# Design review: a nanobody against a Burkholderia kinase

The target was the bifunctional hydroxymethylpyrimidine kinase/phosphomethylpyrimidine kinase from an unclassified Burkholderia.

Target sequence: MPSNAPPIVLTFGLSDPTGGSGLQADLMTLASMGCHGVSVLTGYTVRDSAACDEVTGLDPDVVAAQARMLLEDMPVAAFKIGAATRAEVVSAIAEVVADYDGVPLVLAPDFTLDDEHVLDRKST

Starting nanobody, numbered sequentially along the chain: DVQLVESGGGLVQAGGSLGLSCAASGTISSVAVMGWYRQAPGKQREMVATSFTEKNTAYADSAKGRFTISRDNAKNTVYLQMNSLKPEDTAVYYCNYLQRGSSGDAVDYWGQGTQVTVSS

Backbone model:
Amino acid sequence: MPSNAPPIVLTFGLSDPTGGSGLQADLMTLASMGCHGVSVLTGYTVRDSAACDEVTGLDPDVVAAQARMLLEDMPVAAFKIGAATRAEVVSAIAEVVADYDGVPLVLAPDFTLDDEHVLDRKST
Amino acid sequence: DVQLVESGGGLVQAGGSLGLSCAASGTISSVAVMGWYRQAPGKQREMVATSFTEKNTAYADSAKGRFTISRDNAKNTVYLQMNSLKPEDTAVYYCNYLQRGSSGDAVDYWGQGTQVTVSS
């Protein structure tokens, strides 16, 4: 047993219905590490293991609203942000986390704001 | 409009230290996401460090424990302290600011870069 109560980790991510990546994979990984994962949906995909037919991003204000509802309800110990997070969503997340000083934030290993590596940037 | 100017690059021996700074002119949000990226010859540009807020920071594995990002929102300036430098750190280092524009869209700004060369 890791502690009296598992730390709560708020993860932002795309839904991958295969469970192999994205929000579903993040939540499973957090559970395996003894964390209580809570989720903020940033978008969804229509896909199987081989191909992706559709990626639909959510309104950044809806992303922020999901996060704030959870943060006002429970003591989040950390944030996690996925690699395929659009710039508008990154900016909305920054506005939210600014109100929660001292809560550490983990970025996916290949996270970037470089236009060449951020597939969902509108201005590119 | 916003313009970014990096400074502090140069030539340093392996094991040495350098401090980079990047000052922004123009209007910058207090919640702008600020970061440092680098590009070595023949490689893609990669994230080195990102500051979401003054306290919420993240680092590439190659930088963790050696580099420290910090920011001074009053001066619209982001810093990168680089210690224990290795020849593999040789690259052009770019600063980046990301914020919302007046229409709610993401707007990012990039500096022109500053060269860091670490001699063996």

The structures and the effect of every substitution came from computational prediction rather than measurement.

## Step 1: Leu98→Val/Asp108→His

Under Leu98→Val/Asp108→His, both in CDR3, the predicted interface became far weaker than in the parent, here the starting design. Leu98 had rested against target Ala87, Val90 and Leu113, while Asp108 lay near the like-charged target Asp115. The variant could not be placed reliably on the target. The shorter valine may have lost hydrophobic contact, but the two substitutions were not tested apart.

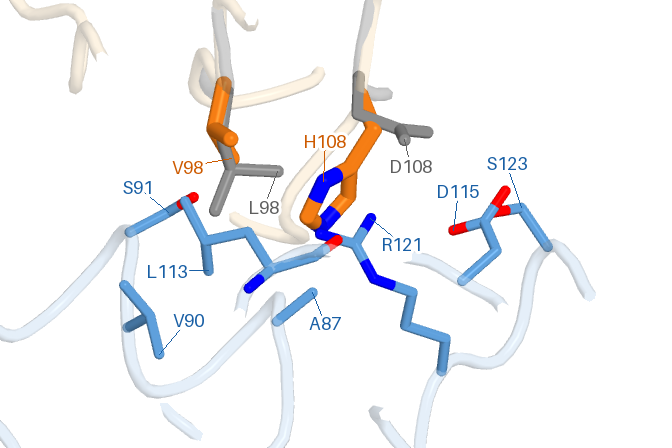
Leu98→Val/Asp108→His overlaid on the parent's pose near target Ala87, Val90, Leu113 and Asp115, with old side chains gray, new ones orange and target residues blue. Throughout, dashed lines are the polar contacts of just the one model drawn; some don't hold up in repeat predictions, and the text doesn't count them.

## Step 2: Lys55→Thr/Asn56→Gln

Carrying Lys55→Thr/Asn56→Gln in CDR2, the nanobody was predicted to bind more strongly than the parent. Lys55 had leaned on target Asp101, whereas Thr55 hydrogen-bonded to its backbone. Asn56 had bonded to the backbone of target Val103 and touched Leu105. Gln56 kept that bond, added others to the backbone of target Val97 and Tyr100, and packed against Val97 and Asp101 instead of Leu105. Glutamine's extra reach may have suited this loop, though the gain belonged to the pair. Both were carried forward.

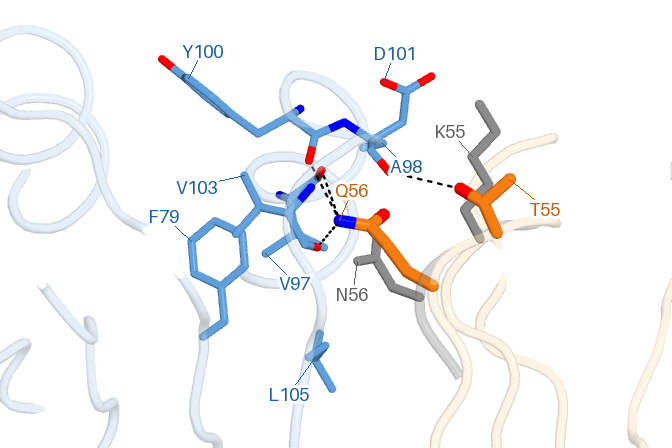
Lys55→Thr/Asn56→Gln beside target Val97, Tyr100, Asp101 and Val103.

## Step 3: Thr55→His/Ala58→Leu/Asn96→Phe

Modelling indicated that Thr55→His/Ala58→Leu/Asn96→Phe weakened the interface. In CDR2, His55 touched and hydrogen-bonded to target Asp101, replacing threonine's backbone bond, and Leu58 extended alanine's contact with target Leu107 to Leu105 and Val106. In CDR3, Phe96 met target Leu113 as asparagine had. However, binder Thr50 and Phe52 lost target Leu107, and binder Leu98 lost target Leu113. The added bulk may have displaced existing packing, and the parent was kept.

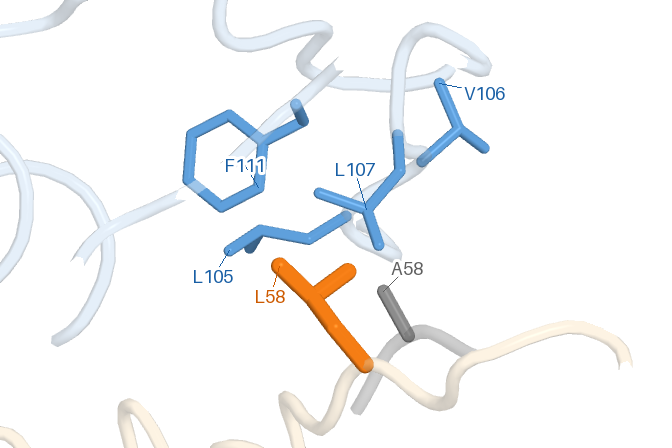
Ala58→Leu beside target Leu105, Val106 and Leu107.

## Step 4: Val33→Phe/Phe52→Val

With Val33→Phe/Phe52→Val, the computed interface was weaker than the parent's. The pair in effect moved an aromatic ring from CDR2 to CDR1. Phe52 had spanned target Val90, Ala94 and Val97 on a helix and Ile81, Leu105 and Leu107 on strands; Val52 reached only Ala94. Phe33 engaged target Ile81, Val90, Ala94 and Phe111, where valine had only grazed the surface, but apparently did not compensate. Binder Val31 gained target Glu95 and Ala98, while binder Thr55 and Gln56 lost their contacts with target Asp101, and binder Leu98 lost target Leu113. Neither substitution was retained.

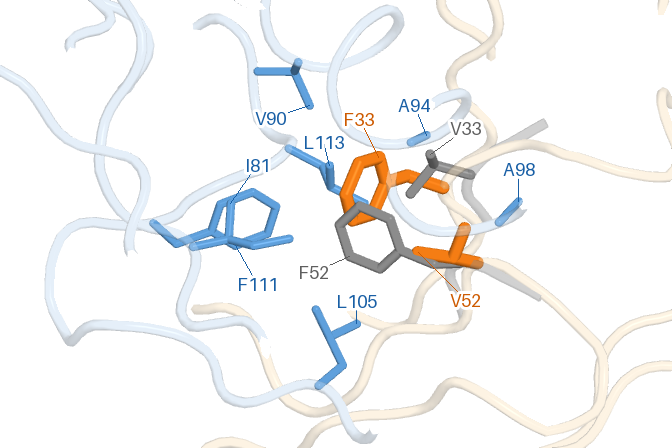
Val33→Phe/Phe52→Val among target Ile81, Val90, Ala94 and Phe111.

## Step 5: Leu98→Arg

With Leu98→Arg, the nanobody was expected to be a far weaker binder than the parent. No dependable binding arrangement emerged, so arginine's contacts were unknown. Leucine had occupied a nonpolar patch formed by target Ala87, Val90 and Leu113, where burying a long, charged side chain was probably costly. Leucine stayed.

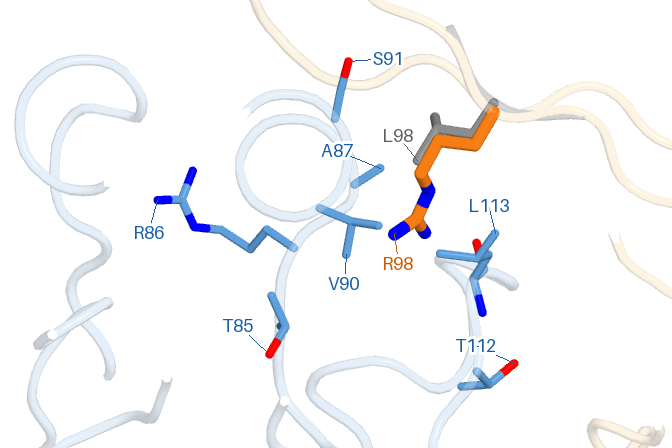
Leu98→Arg overlaid on the parent's pose near target Ala87, Val90 and Leu113.

## Step 6: Val33→Ile/Thr50→Ile/Thr55→Asn

The prediction was that Val33→Ile/Thr50→Ile/Thr55→Asn weakened the interface. Ile33 firmed up valine's glancing contact with target Val90 and Ala94. Ile50, in CDR2, kept target Leu107 and added Phe111, and Asn55 touched and hydrogen-bonded to target Asp101 in place of the backbone bond. Framework Tyr37 of the binder lost target Leu113. These mostly favorable-looking contacts did not explain the decline, and the parent was kept.

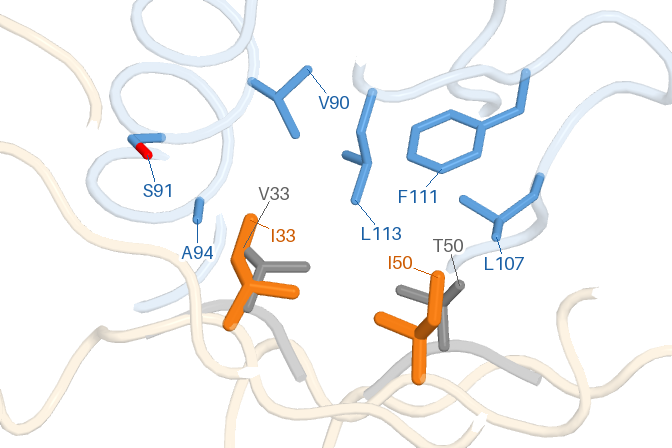
Val33→Ile/Thr50→Ile near target Val90, Ala94, Leu107 and Phe111.

## Step 7: Thr50→Leu

Under Thr50→Leu, the modelled interface became stronger. Threonine had contacted target Leu107, and leucine reached Phe111 as well. A longer, wholly nonpolar side chain probably matched these hydrophobic residues better. The gain came even though binder Thr55 lost its bond to the backbone of target Asp101 and binder Gln56 no longer packed against that residue. This variant became the parent.

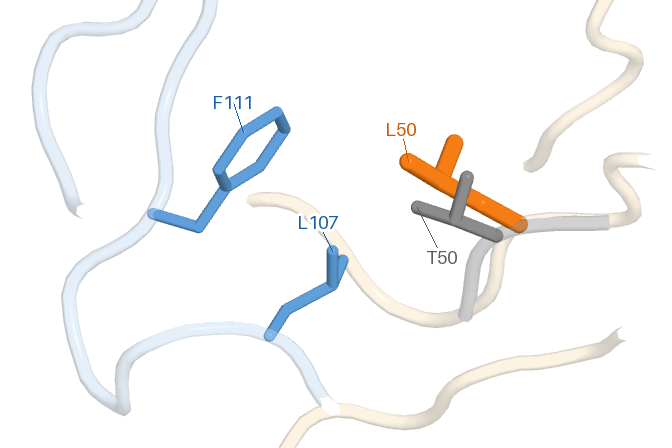
Thr50→Leu beside target Leu107 and Phe111.

## Step 8: Phe52→Tyr/Gln56→Asn/Leu98→Phe

Carrying Phe52→Tyr/Gln56→Asn/Leu98→Phe, the nanobody was predicted to bind far more weakly than the parent. Its position on the target was too uncertain to assign contacts. Tyr52 brought a hydroxyl to a hydrophobic site, Asn56 shortened the side chain that had bonded to the backbone of target Val97, Tyr100 and Val103, and Phe98 put a rigid ring where leucine had fitted. Any of these could have contributed, and all were dropped.

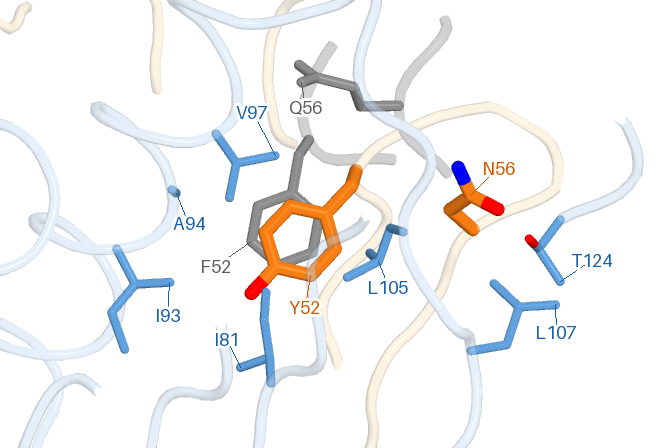
Phe52→Tyr/Gln56→Asn with target Ile81, Ala94, Val97, Leu105 and Leu107.

## Step 9: Leu50→Trp

According to the model, Leu50→Trp weakened the interface. Tryptophan kept leucine's contacts with target Leu107 and Phe111 and extended to Val90 and Leu113, but binder Leu98 lost its hold on target Leu113. The large indole may have intruded on space that Leu98 already used well. Leu50 was retained.

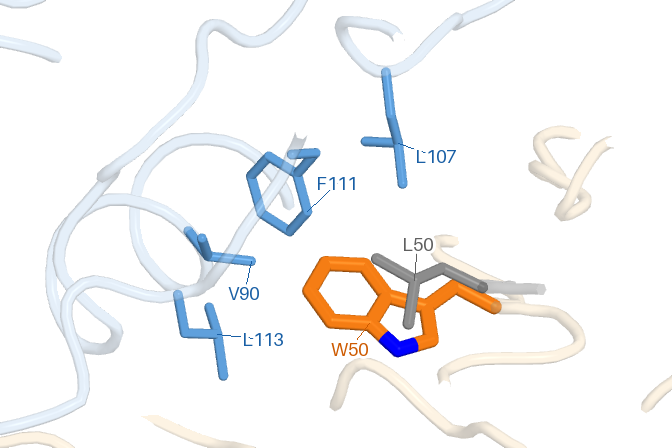
Leu50→Trp among target Val90, Leu107, Phe111 and Leu113.

## Step 10: Val33→Phe/Phe52→Leu/Thr57→Asn

Under Val33→Phe/Phe52→Leu/Thr57→Asn, the predicted interface became weaker. Leu52 contacted only the target helix, at Ala94, Val97 and Ala98, giving up phenylalanine's reach to the strands. Phe33 pressed on target Val90, Ala94 and Leu105, while CDR2 residue 57 skimmed Leu105 before and after. Binder Val31 gained helix contacts, and binder Leu98 lost target Ala87. As in step 4, a ring at binder position 33 seemed unable to replace the one at 52, and the parent stood.

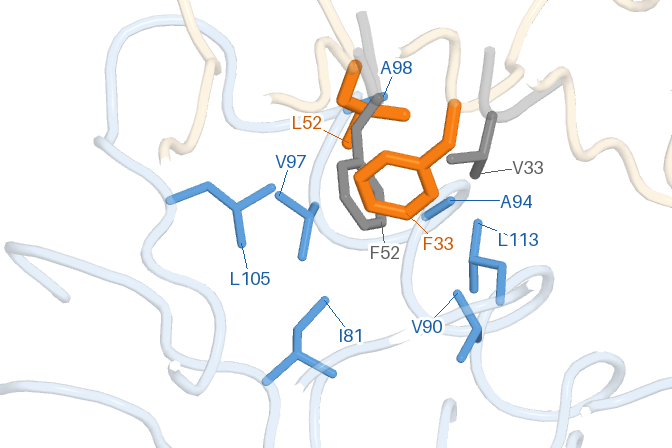
Val33→Phe/Phe52→Leu near target Val90, Ala94, Val97, Ala98 and Leu105.

## Step 11: Leu98→Ser

Bearing Leu98→Ser, the nanobody was expected to bind more weakly than the parent. Leucine's packing against target Ala87, Val90 and Leu113 gave way to faint contact with Ala87, Ser91 and Leu113, and binder Phe52 lost target Val97. New contacts from binder Val31, Tyr37 and Gln56 did not make up the difference. Serine was probably too small and polar for this patch, and it was not kept.

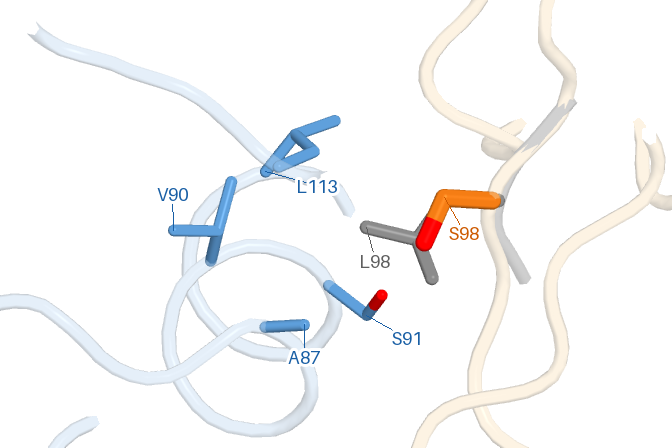
Leu98→Ser beside target Ala87, Val90, Ser91 and Leu113.

## Step 12: Leu98→Trp/Gly104→His

Modelling indicated that Leu98→Trp/Gly104→His, both in CDR3, greatly weakened the interface. Trp98 still met target Ala87 and Leu113 but lost Val90. Binder Met47 and Phe52 lost target Leu107 and Val97, respectively, although binder Val31 gained target Glu95. Binder residue 104 made no lasting contact in either form. The indole may have fitted poorly, or replacing glycine may have strained the loop. The parent was unchanged.

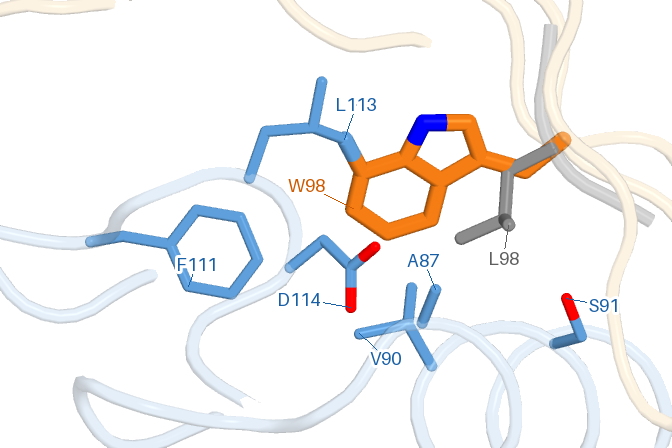
Leu98→Trp near target Ala87, Val90 and Leu113.

## Step 13: Val31→Thr/Met34→Ala

With Val31→Thr/Met34→Ala in CDR1, the computed interface was about as strong as the parent's. Val31 had only brushed target Ala94, Glu95 and Ala98, whereas Thr31 settled against Glu95, a plausible neighbor for a polar side chain. Neither methionine nor alanine at binder position 34 engaged the target consistently. The pair appeared tolerated but was not carried forward.

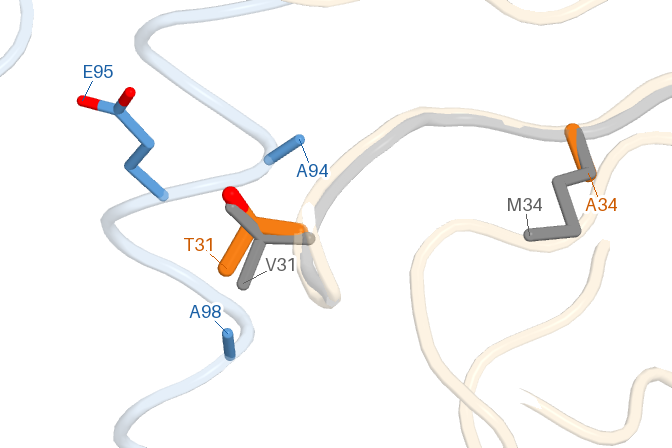
Val31→Thr/Met34→Ala with target Ala94, Glu95 and Ala98.

## Step 14: Val31→Thr/Thr57→Leu/Asp108→Ile

Carrying Val31→Thr/Thr57→Leu/Asp108→Ile, the nanobody was predicted to be a stronger binder than the parent. Thr31 again met target Glu95, and Leu57, like threonine, only grazed target Leu105. Asp108 had no stable contact in this parent, but Ile108 packed against target Ala87 and Asp115. Adding packing while removing a negative charge near an acidic target residue was a plausible explanation, though no variant isolated it. All three substitutions were adopted.

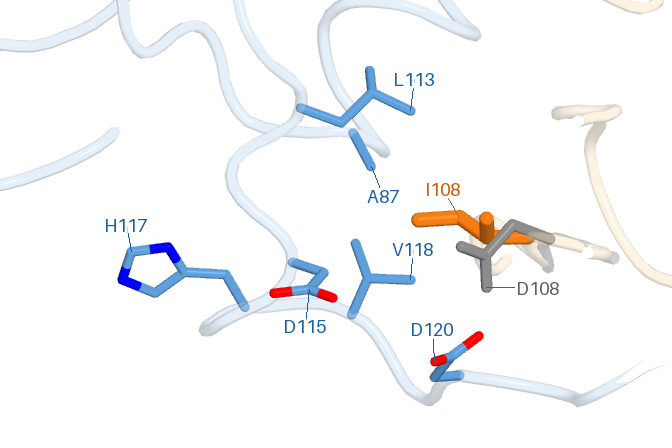
Asp108→Ile near target Ala87, Leu113 and Asp115.

## Step 15: Phe52→His/Ala58→Met/Ile108→Lys

The prediction was that Phe52→His/Ala58→Met/Ile108→Lys weakened the interface severely. No trustworthy complex was obtained. Histidine put a polar ring in Phe52's hydrophobic site, methionine added bulk where alanine had met target Leu107, and lysine replaced the isoleucine lying against target Ala87 and Asp115. Their separate effects could not be resolved, and the parent was kept.

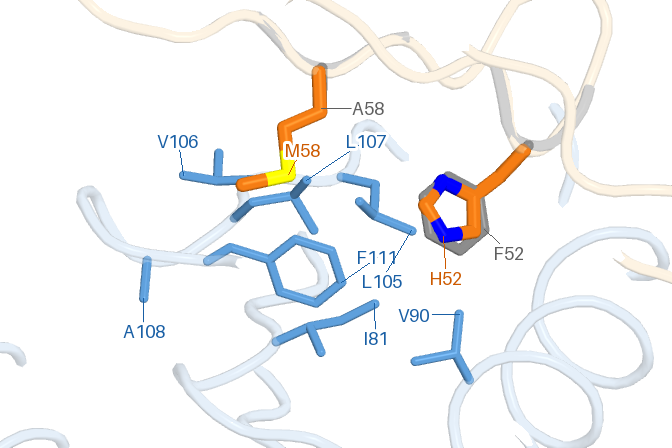
Phe52→His/Ala58→Met overlaid on the parent's pose near target Ile81, Val90, Leu105 and Leu107.

## The resulting design

The best design came from step 14 and was predicted to bind far more strongly than the start, with a confidently modelled interface. It carried Val31→Thr/Thr50→Leu/Lys55→Thr/Asn56→Gln/Thr57→Leu/Asp108→Ile.

Final sequence: DVQLVESGGGLVQAGGSLGLSCAASGTISSTAVMGWYRQAPGKQREMVALSFTETQLAYADSAKGRFTISRDNAKNTVYLQMNSLKPEDTAVYYCNYLQRGSSGDAVIYWGQGTQVTVSS

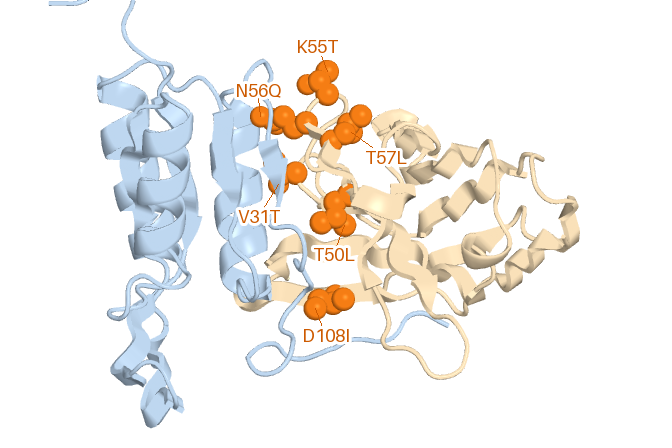
The whole final complex, with the target pale blue, the binder pale orange and side chains that differ from the start as orange spheres.

## What this target wants from a binder

The predictions favored a hydrophobic center with closely matched side chains. Binder Phe52 bridged the target's helix and strands, Leu98 covered target Ala87, Val90 and Leu113, and Leu50 met target Leu107 and Phe111. Single substitutions gave the firmest evidence: leucine outperformed threonine and tryptophan at position 50, and serine and arginine at 98. Every variant lacking Phe52 also fared worse, though each carried other substitutions.

Around that center, the favored design used Gln56 to reach the backbone of target Val97, Tyr100 and Val103, small polar threonines at 55 and 31 beside target Asp101 and Glu95, and uncharged Ile108 against target Ala87 and Asp115. These arrived in groups, so their individual value remained uncertain. Binder Arg100, never varied, formed salt bridges with target Asp61 and Glu95.

The predictions argued against replacing binder Leu98, moving the aromatic ring from position 52 to 33, or adding bulk that gained contacts at the expense of neighboring packing.